User: The target is glutathione S-transferase from Actinomycetes: MSPHRLFHLVPEAGWRGTGEAYAPDSLRTEGFVHLSTAAQVAGTAGRFFADVDDLLVLHVEVPTDDPHLRWEPAEGPRGTDDFPHYHRALPRHYVVATSRWRSGADRLGRES

The starting antibody Fv, with heavy (HC) and light (LC) chains each numbered sequentially: VH: QITLKESGPTLVKPTQTLTLTCTFSDFSVSSGRLSFSWIRQPPGKALEWLASILYNNQKYYNPSLKSRLTVTKDTSKNQVVLTMTNMDPVDTATYYCARQVAFRLLYWGQGTLVTVSS VL: DIQMTQSPSSLSTSVGDRVTITCRASQDIKIYIAWYQQKPGKAPKLLIYDFNFPFSGVASRFSGSGSGTDFTFTISSLQPEDVATYFCQQGKTQSITFGQGTKLEIK

A model of the two together, with the target as the first chain:
């Protein structure tokens, strides 16, 4: 079975450190690491990271049988959707690539 | 860890408006992902959800009480405020605020008993 | 609104016994149930969410099972400190609703 290809948004300064696991503040404050599907990532960037100039996108592959990946419903401006949450520190080897998110643009208005 | 404390009047007369304040603290949380709920519990009875205010300032109300409720959030003061109009003796309950994540309530305040009596 | 029907309404049993509490949802809530413990005079505490996932610091004797509309909360071996009222809650939608509660006592 193919692993889930998911995405994590983090300011560049927050993507530091070595060691085997990544533990952003949300792990302590909410109990999990926020992840997004490809379809969700732009909405998350607009809602939570609109003012961040140096936003990284971590490309994350989570094995399909990993019990700490849970899909949980949340309300947004357009209704309820299921979001992937990783309920432990994220193993750094799950991060298979990084890229930069373009900041300052209206993500919802760029469809010209 | 996040702590929450409810404050406001403990005795309210029928028809008055109740205003409750939830003060939250967590020196390590600076985020805009903070969502909160208000829940009440009449003595010896079940929990009843009243209102939620989400990280993006979206507000949701119990449909049976919606016309009487207003919830607001002031993150600069670390406060969530519930207003409930036209109080009645049946509204006597312990009122809780809670830290909401997804649609579950991770951390609860100690609660404040509000008695509605003439 | 999604109604949560909890049973039994009260239960009296002995230390060491297995305790089972059930909740039925009026609609399919997939796995999105939470269970809370409320000790006398205290605020509720979250024990289990997403049907079987324990919250931080929760003793291993507490567990959950079920999916769809039928859910079960289990205490594998009742301890004296487990005297409390237990509530289920549907966590699928923002219109949060709770079961009526189960008051658990020790004989």
């Amino acid at each position: 079975m193919s692993p889930h290809r998911l995405f994590h948004l983090v300011p560049e300064a927050g993507w530091r450190g070595t060691g085997e696991a990544y533990a952003p503040d949300s792990l302590r404050t909410e109990g999990f690491v926020h992840l997004s599907t490809a379809a969700q990532v732009a909405g998350t960037a607009g809602r939570f990271f609109a003012d961040v100039d140096d936003l990284l996108v971590l490309h994350v592959e989570v094995p399909t049988d990993d019990p700490h990946l849970r899909w949980e419903p949340a309300e947004g401006p357009r209704g309820t959707d299921d979001f992937p949450h990783y309920h432990r520190a994220l193993p750094r080897h799950y991060v298979v690539a990084t890229s930069r998110w373009r900041s300052g643009a209206d993500r919802l208005g760029r469809e010209s | 860890q996040i702590t929450l404390k409810e404050s406001g009047p403990t005795l309210v007369k029928p028809t008055q408006t109740l205003t409750l304040t939830c003060t939250f603290s967590d020196f390590s949380v600076s985020s805009g992902r903070l969502s909160f709920s208000w829940i009440r519990q009449p003595p010896g009875k079940a929990l009843e959800w009243l209102a939620s205010i989400l990280y993006n300032n979206q507000k949701y109300y119990n449909p049976s009480l919606k016309s009487r409720l207003t919830v607001t959030k002031d993150t600069s003061k670390n406060q969530v405020v519930l207003t409930m109009t036209n109080m009645d003796p049946v509204d006597t309950a312990t009122y809780y605020c809670a830290r909401q994540v997804a649609f579950r309530l991770l951390y609860w305040g100690q609660g404040t008993l509000v008695t509605v009596s003439s | 609104d999604i109604q949560m029907t909890q049973s039994p309404s009260s239960l009296s049993t002995s230390v060491g016994d297995r305790v089972t509490i059930t909740c039925r949802a009026s609609q399919d809530i997939k796995i999105y149930i939470a269970w809370y413990q409320q000790k006398p005079g205290k605020a509720p505490k979250l024990l289990i969410y997403d049907f079987n996932f324990p919250f931080s610091g929760v003793a291993s004797r507490f567990s959950g099972s079920g999916s769809g509309t039928d859910f079960t909360f289990t205490i594998s071996s009742l301890q004296p400190e487990d005297v409390a009222t237990y509530f289920c809650q549907q966590g699928k939608t923002q219109s949060i609703t709770f079961g009526q509660g189960t008051k658990l006592e020790i004989k």

Advisor: Every structure and every effect on binding here is computed, not measured.

User: Can HC R33H be regarded as beneficial for engaging the target?

Advisor: No, it is predicted to be highly detrimental. In CDR-H1, R33 hydrogen-bonds to target H34 and lies against H34 and F48. With histidine, the antibody cannot be placed reliably, perhaps because a ring substitutes poorly for the long, charged arginine. The starting design remains the template, the best so far.

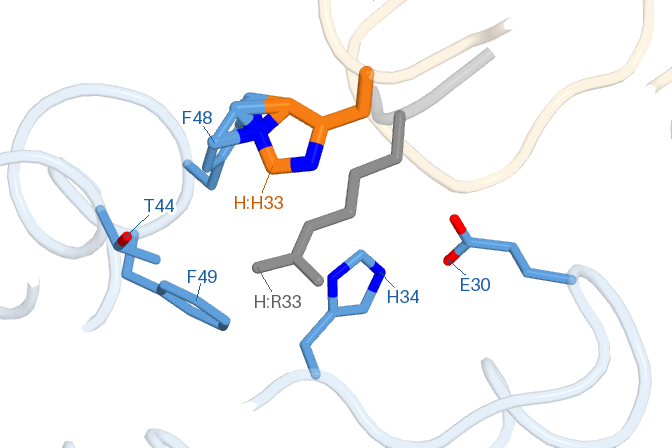
HC R33H near target H34 and F48, with the old side chain gray, the new one orange and target residues blue. Each close-up shows one of several predicted models, with close polar atoms joined by dashes; only those that persist from model to model count as bonds in the text.

User: Would a variant combining HC D26G, V29T and F103R bind less well than the template?

Advisor: Yes, it is expected to bind far less well. In the template's CDR-H1, D26 forms a salt bridge with target R28 and V29 touches target T29, while F103 in CDR-H3 covers target P73, A74 and E75. The variant has no dependable binding geometry, and no single mutation can be blamed.

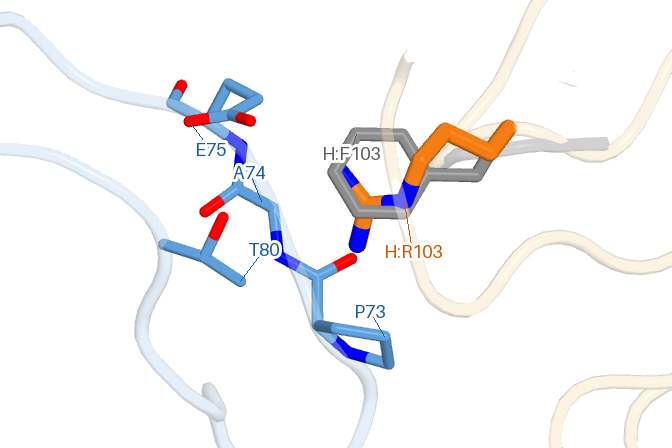
HC F103R, overlaid on the template's pose, beside target P73, A74 and E75.

User: Comment on whether HC Q58R with LC D50Q and F53L favours or disfavours binding.

Advisor: The combination strongly favours predicted binding and becomes the template. In CDR-H2, Q58 only grazes the target, whereas R58 forms a salt bridge with target E75 and hydrogen-bonds to the G76 and P77 backbone. In CDR-L2, D50 sits near the similarly charged target E72. Neutral Q50 hydrogen-bonds to E72 instead, giving up a salt bridge with target R70. LC L53 rests against target R70 and H87, as phenylalanine does. Better charge matching plausibly helps, but this step isolates no mutation.

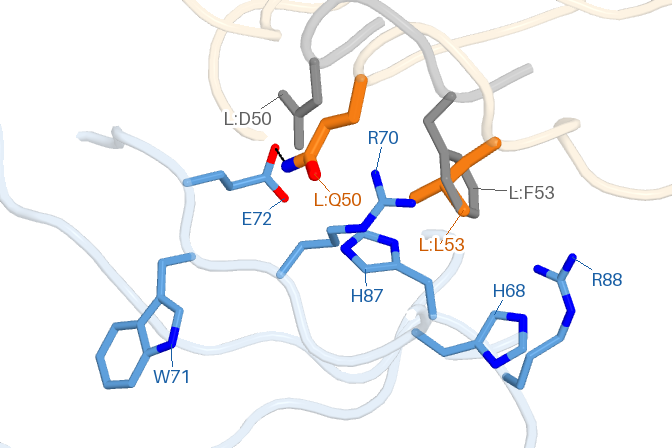
LC D50Q and F53L near target R70, E72 and H87.

User: Is HC F103D beneficial?

Advisor: No, it is modelled as detrimental. The template's phenylalanine lies against target P73, A74 and T80. Aspartate loses that packing and brings negative charge near target E72, and both changes probably hurt.

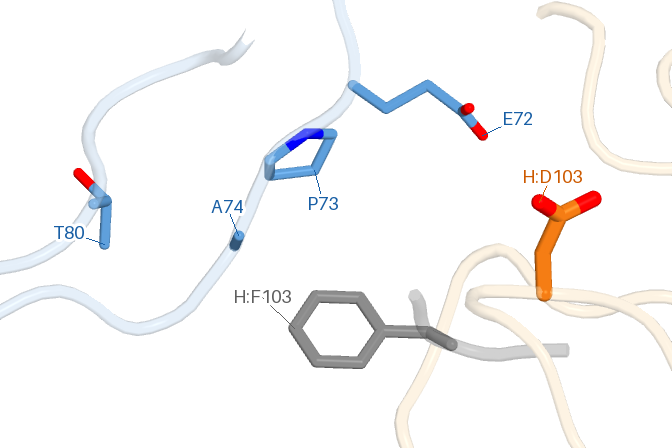
HC F103D with target E72, P73, A74 and T80.

User: Would HC Y55N bind less well than the template?

Advisor: Yes, weaker binding is predicted. This CDR-H2 tyrosine spans target F48 and E75, hydrogen-bonding to the E75 backbone. Asparagine keeps only the F48 contact, apparently being too short to bridge the two.

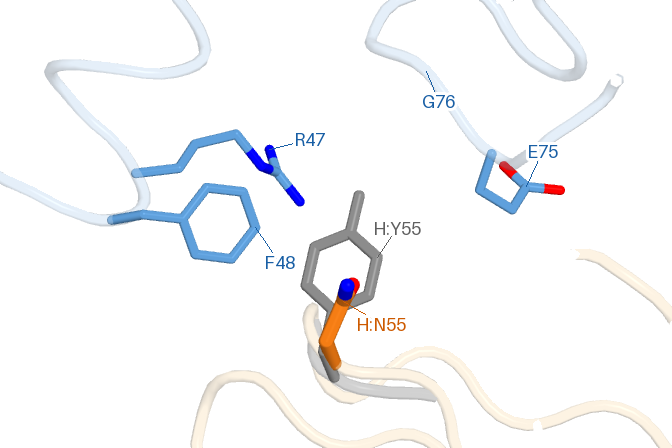
HC Y55N near target F48 and E75.

User: Does HC R104G favour or disfavour binding?

Advisor: It strongly disfavours computed binding. R104 in CDR-H3 forms a salt bridge with target E72, and the glycine variant yields no trustworthy complex. Losing the charge pair is a likely cause, and glycine may also loosen the loop.

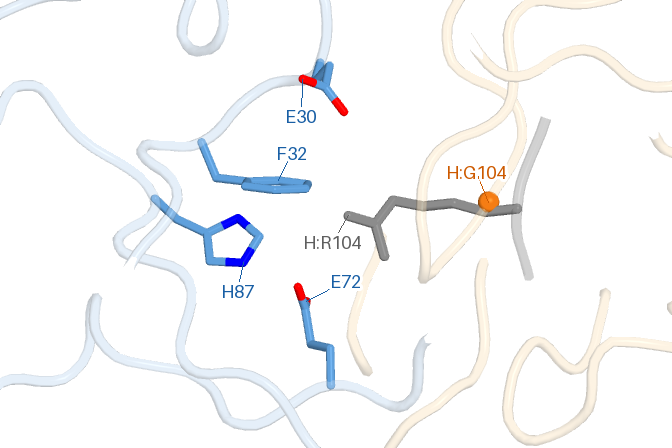
HC R104G with target E30, F32, E72 and H87.

User: Can HC R33Y be considered beneficial?

Advisor: No, it is expected to be detrimental. Tyrosine still meets target H34 and F48 and adds E30, but the hydrogen bond to H34 disappears, as does the one from HC N56 to target E75. Since histidine also fares poorly, this site seems to prefer a flexible, positive side chain to a ring.

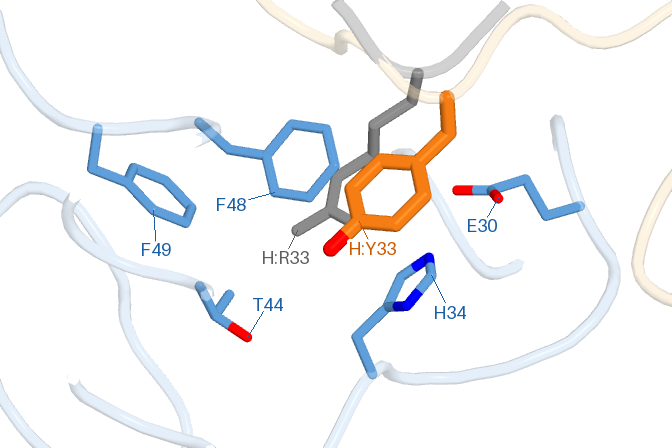
HC R33Y beside target E30, H34 and F48.

User: Would HC N56I weaken binding?

Advisor: No, it is predicted to bind about as well, so the template stays. In CDR-H2, N56 hydrogen-bonds to target E75, while isoleucine merely brushes target R47. That bond looks dispensable, perhaps because neighbouring residues also hold E75.

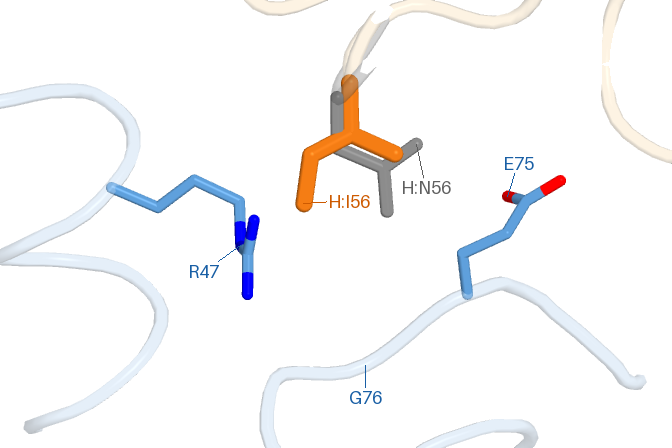
HC N56I near target R47, E75 and G76.

User: Comment on whether HC N56R favours binding.

Advisor: It neither favours nor disfavours modelled binding, and is not kept. Arginine gives up the bond to target E75 and leans against target R47, where added packing may offset repulsion between the positive charges.

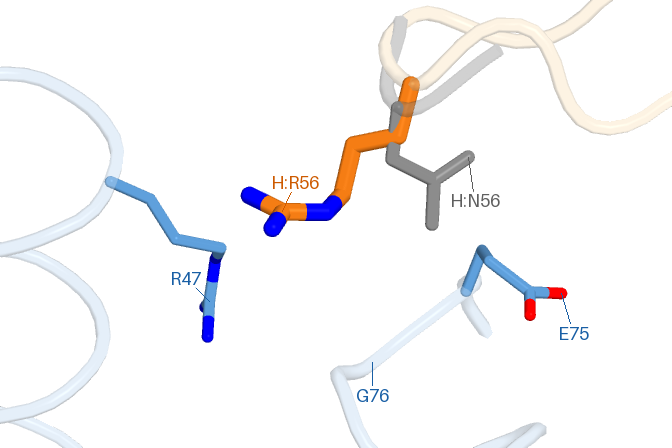
HC N56R near target R47, E75 and G76.

User: Is HC R58H beneficial for engagement?

Advisor: No, it is predicted to be inconsequential, and arginine stays. Histidine lacks the salt bridge to target E75 and the bonds to the G76 and P77 backbone, yet it touches and hydrogen-bonds to E75. A polar partner may be enough here, without a full charge.

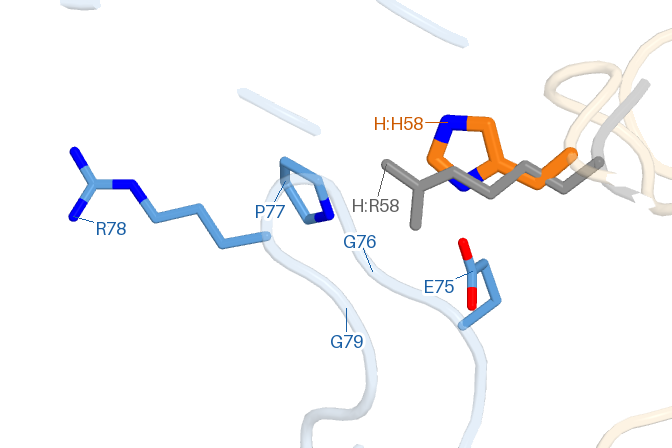
HC R58H alongside target E75, G76 and P77.

User: Would the LC Y49M variant bind less well?

Advisor: Yes, it is expected to. This framework tyrosine rests on target H87 and hydrogen-bonds to both H87 and the G31 backbone. Methionine preserves the packing but makes neither bond, suggesting that the hydroxyl matters. HC Y55 and N56 also lose their hold on target E75, though other contacts form.

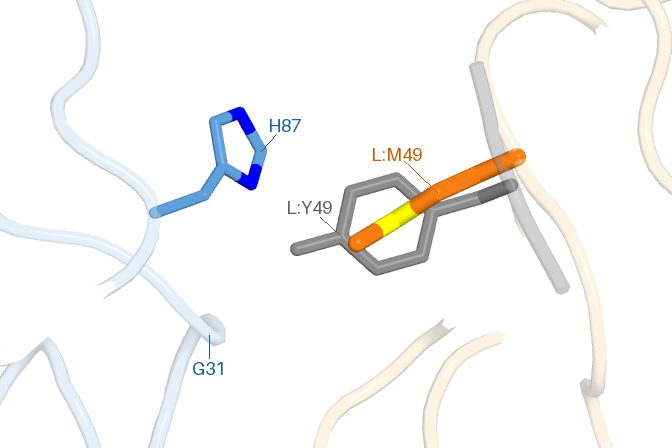
LC Y49M with target G31 and H87.

User: Does HC R99Q favour or disfavour binding?

Advisor: It does neither in the prediction, so the template is unchanged. R99 in CDR-H3 forms a salt bridge with target E30, whereas glutamine scarcely reaches target T29. HC R33 also loses its hydrogen bond to target H34, so neither interaction appears essential.

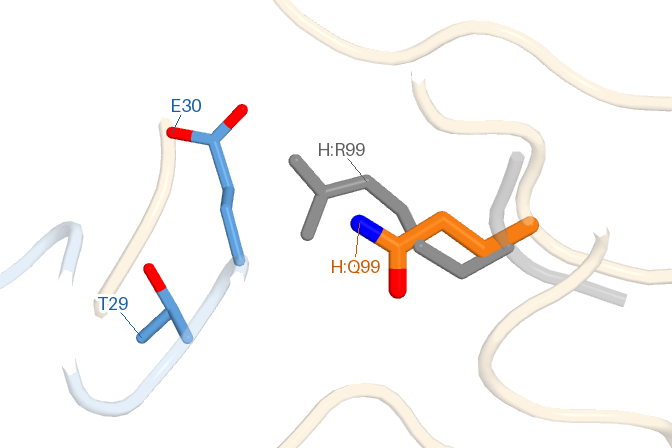
HC R99Q near target T29 and E30.

User: Can LC Q50Y be regarded as beneficial?

Advisor: No, it is computed to be highly detrimental. Tyrosine still touches target R70 and E72 and hydrogen-bonds to E72, but the backbone hydrogen bond to R70 goes. Across the interface, HC L54 and Y60 lose contacts with target E75, and HC Y55 with target F48. The bulky ring may shift how the whole antibody sits.

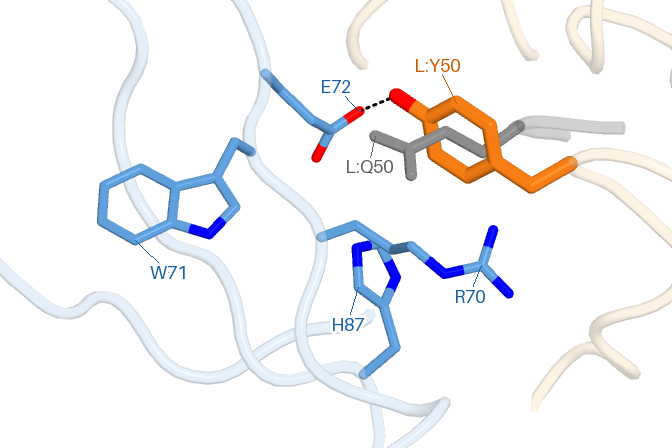
LC Q50Y beside target R70, W71 and E72.

User: Would LC F51A bind less well than the template?

Advisor: No, it is predicted to bind better and becomes the template. This CDR-L2 phenylalanine only skims target R70, and alanine makes no consistent contact. Packing against target E75 passes from HC R58 to HC N56, but the contacts do not really explain the gain.

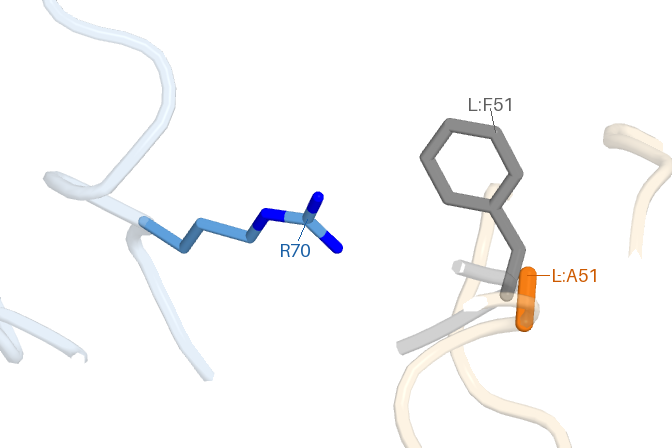
LC F51A near target R70.

User: Comment on whether HC Y55E favours or disfavours binding.

Advisor: It disfavours predicted binding. Glutamate forms a salt bridge with target R47 and still meets F48, but lacks tyrosine's contacts with E75. HC N56 also lets go of target E75, and HC R58 of target G76. As with asparagine, failing to span F48 and E75 seems costly.

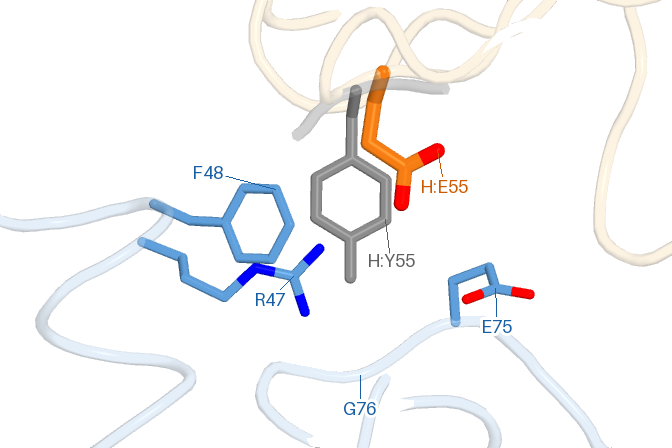
HC Y55E with target R47, F48, E75 and G76.

User: Is LC Y32H beneficial?

Advisor: Yes, it is modelled as beneficial and joins the template. In CDR-L1, tyrosine hydrogen-bonds to the target W71 backbone and touches E72 and P73. Histidine retains only P73, and LC Q50 loses its hydrogen bond to target E72. A smaller ring may fit more comfortably, though the contacts alone do not account for the improvement.

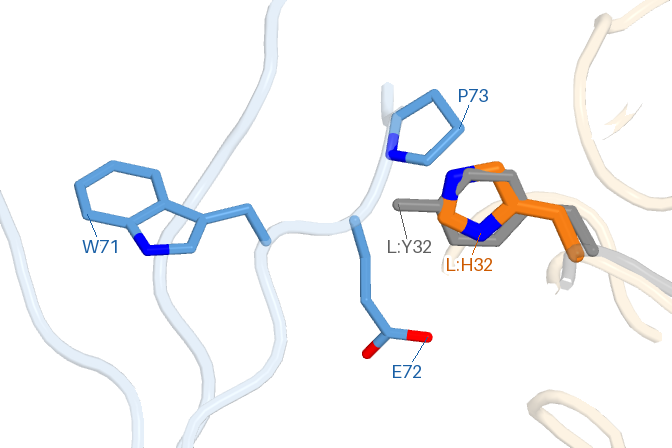
LC Y32H beside target W71, E72 and P73.

User: Would LC H32K bind less well?

Advisor: Yes, far less well by prediction, so histidine stays. Its ring rests on target P73, whereas lysine makes only glancing contact with W71, P73 and D82. Despite new contacts elsewhere, HC N56 and R58 lose hydrogen bonds to target E75, G76 and P77. A compact ring probably seats against proline better than a flexible, charged chain.

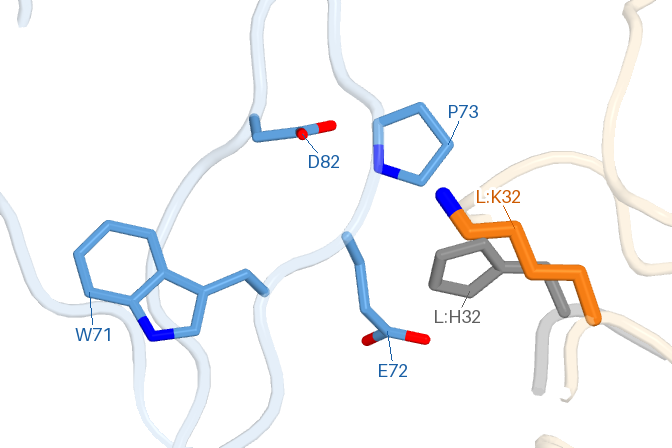
LC H32K near target W71, P73 and D82.

User: Which design is best overall?

Advisor: The best carries HC Q58R with LC Y32H, D50Q, F51A and F53L, and is predicted to bind far better than the start, in a confidently modelled complex.

Its sequence: VH: QITLKESGPTLVKPTQTLTLTCTFSDFSVSSGRLSFSWIRQPPGKALEWLASILYNNRKYYNPSLKSRLTVTKDTSKNQVVLTMTNMDPVDTATYYCARQVAFRLLYWGQGTLVTVSS VL: DIQMTQSPSSLSTSVGDRVTITCRASQDIKIHIAWYQQKPGKAPKLLIYQANLPFSGVASRFSGSGSGTDFTFTISSLQPEDVATYFCQQGKTQSITFGQGTKLEIK

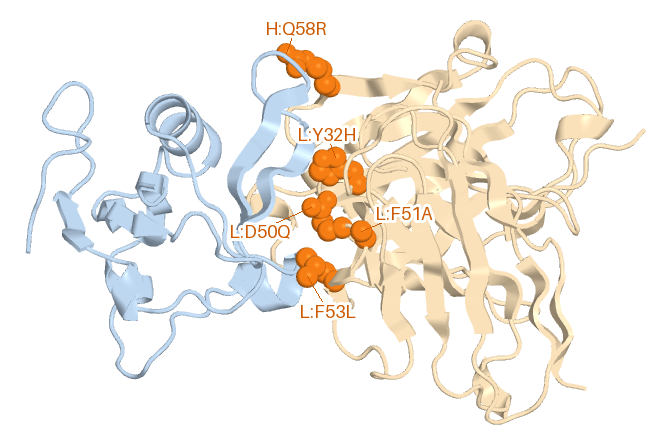
The final complex, with the target pale blue, the binder pale orange and side chains that differ from the start as orange spheres.

User: What does this target want from a binder?

Advisor: The predictions favour a close fit along the target stretch from R70 to P77. Its acidic residues suit positive or polar partners: arginine at HC 104 for target E72, and arginine or histidine at HC 58 for target E75. Rings are favoured nearby, with phenylalanine at HC 103 and histidine at LC 32 against target P73, and tyrosine at HC 55 spanning target F48 and E75. Beyond that stretch, they favour arginine at HC 33 against target H34 and F48, and tyrosine at LC 49 bonding to target G31 and H87.

In CDR-L2, alanine is preferred to phenylalanine at LC 51, and glutamine suits LC 50, although its advantage over aspartate is never isolated. HC 56 and 99 tolerate the substitutions tried. The predictions argue against acidic residues at HC 55 or 103, shortening HC 55 or 104, rings at HC 33, methionine at LC 49, a bulky ring at LC 50 and lysine at LC 32.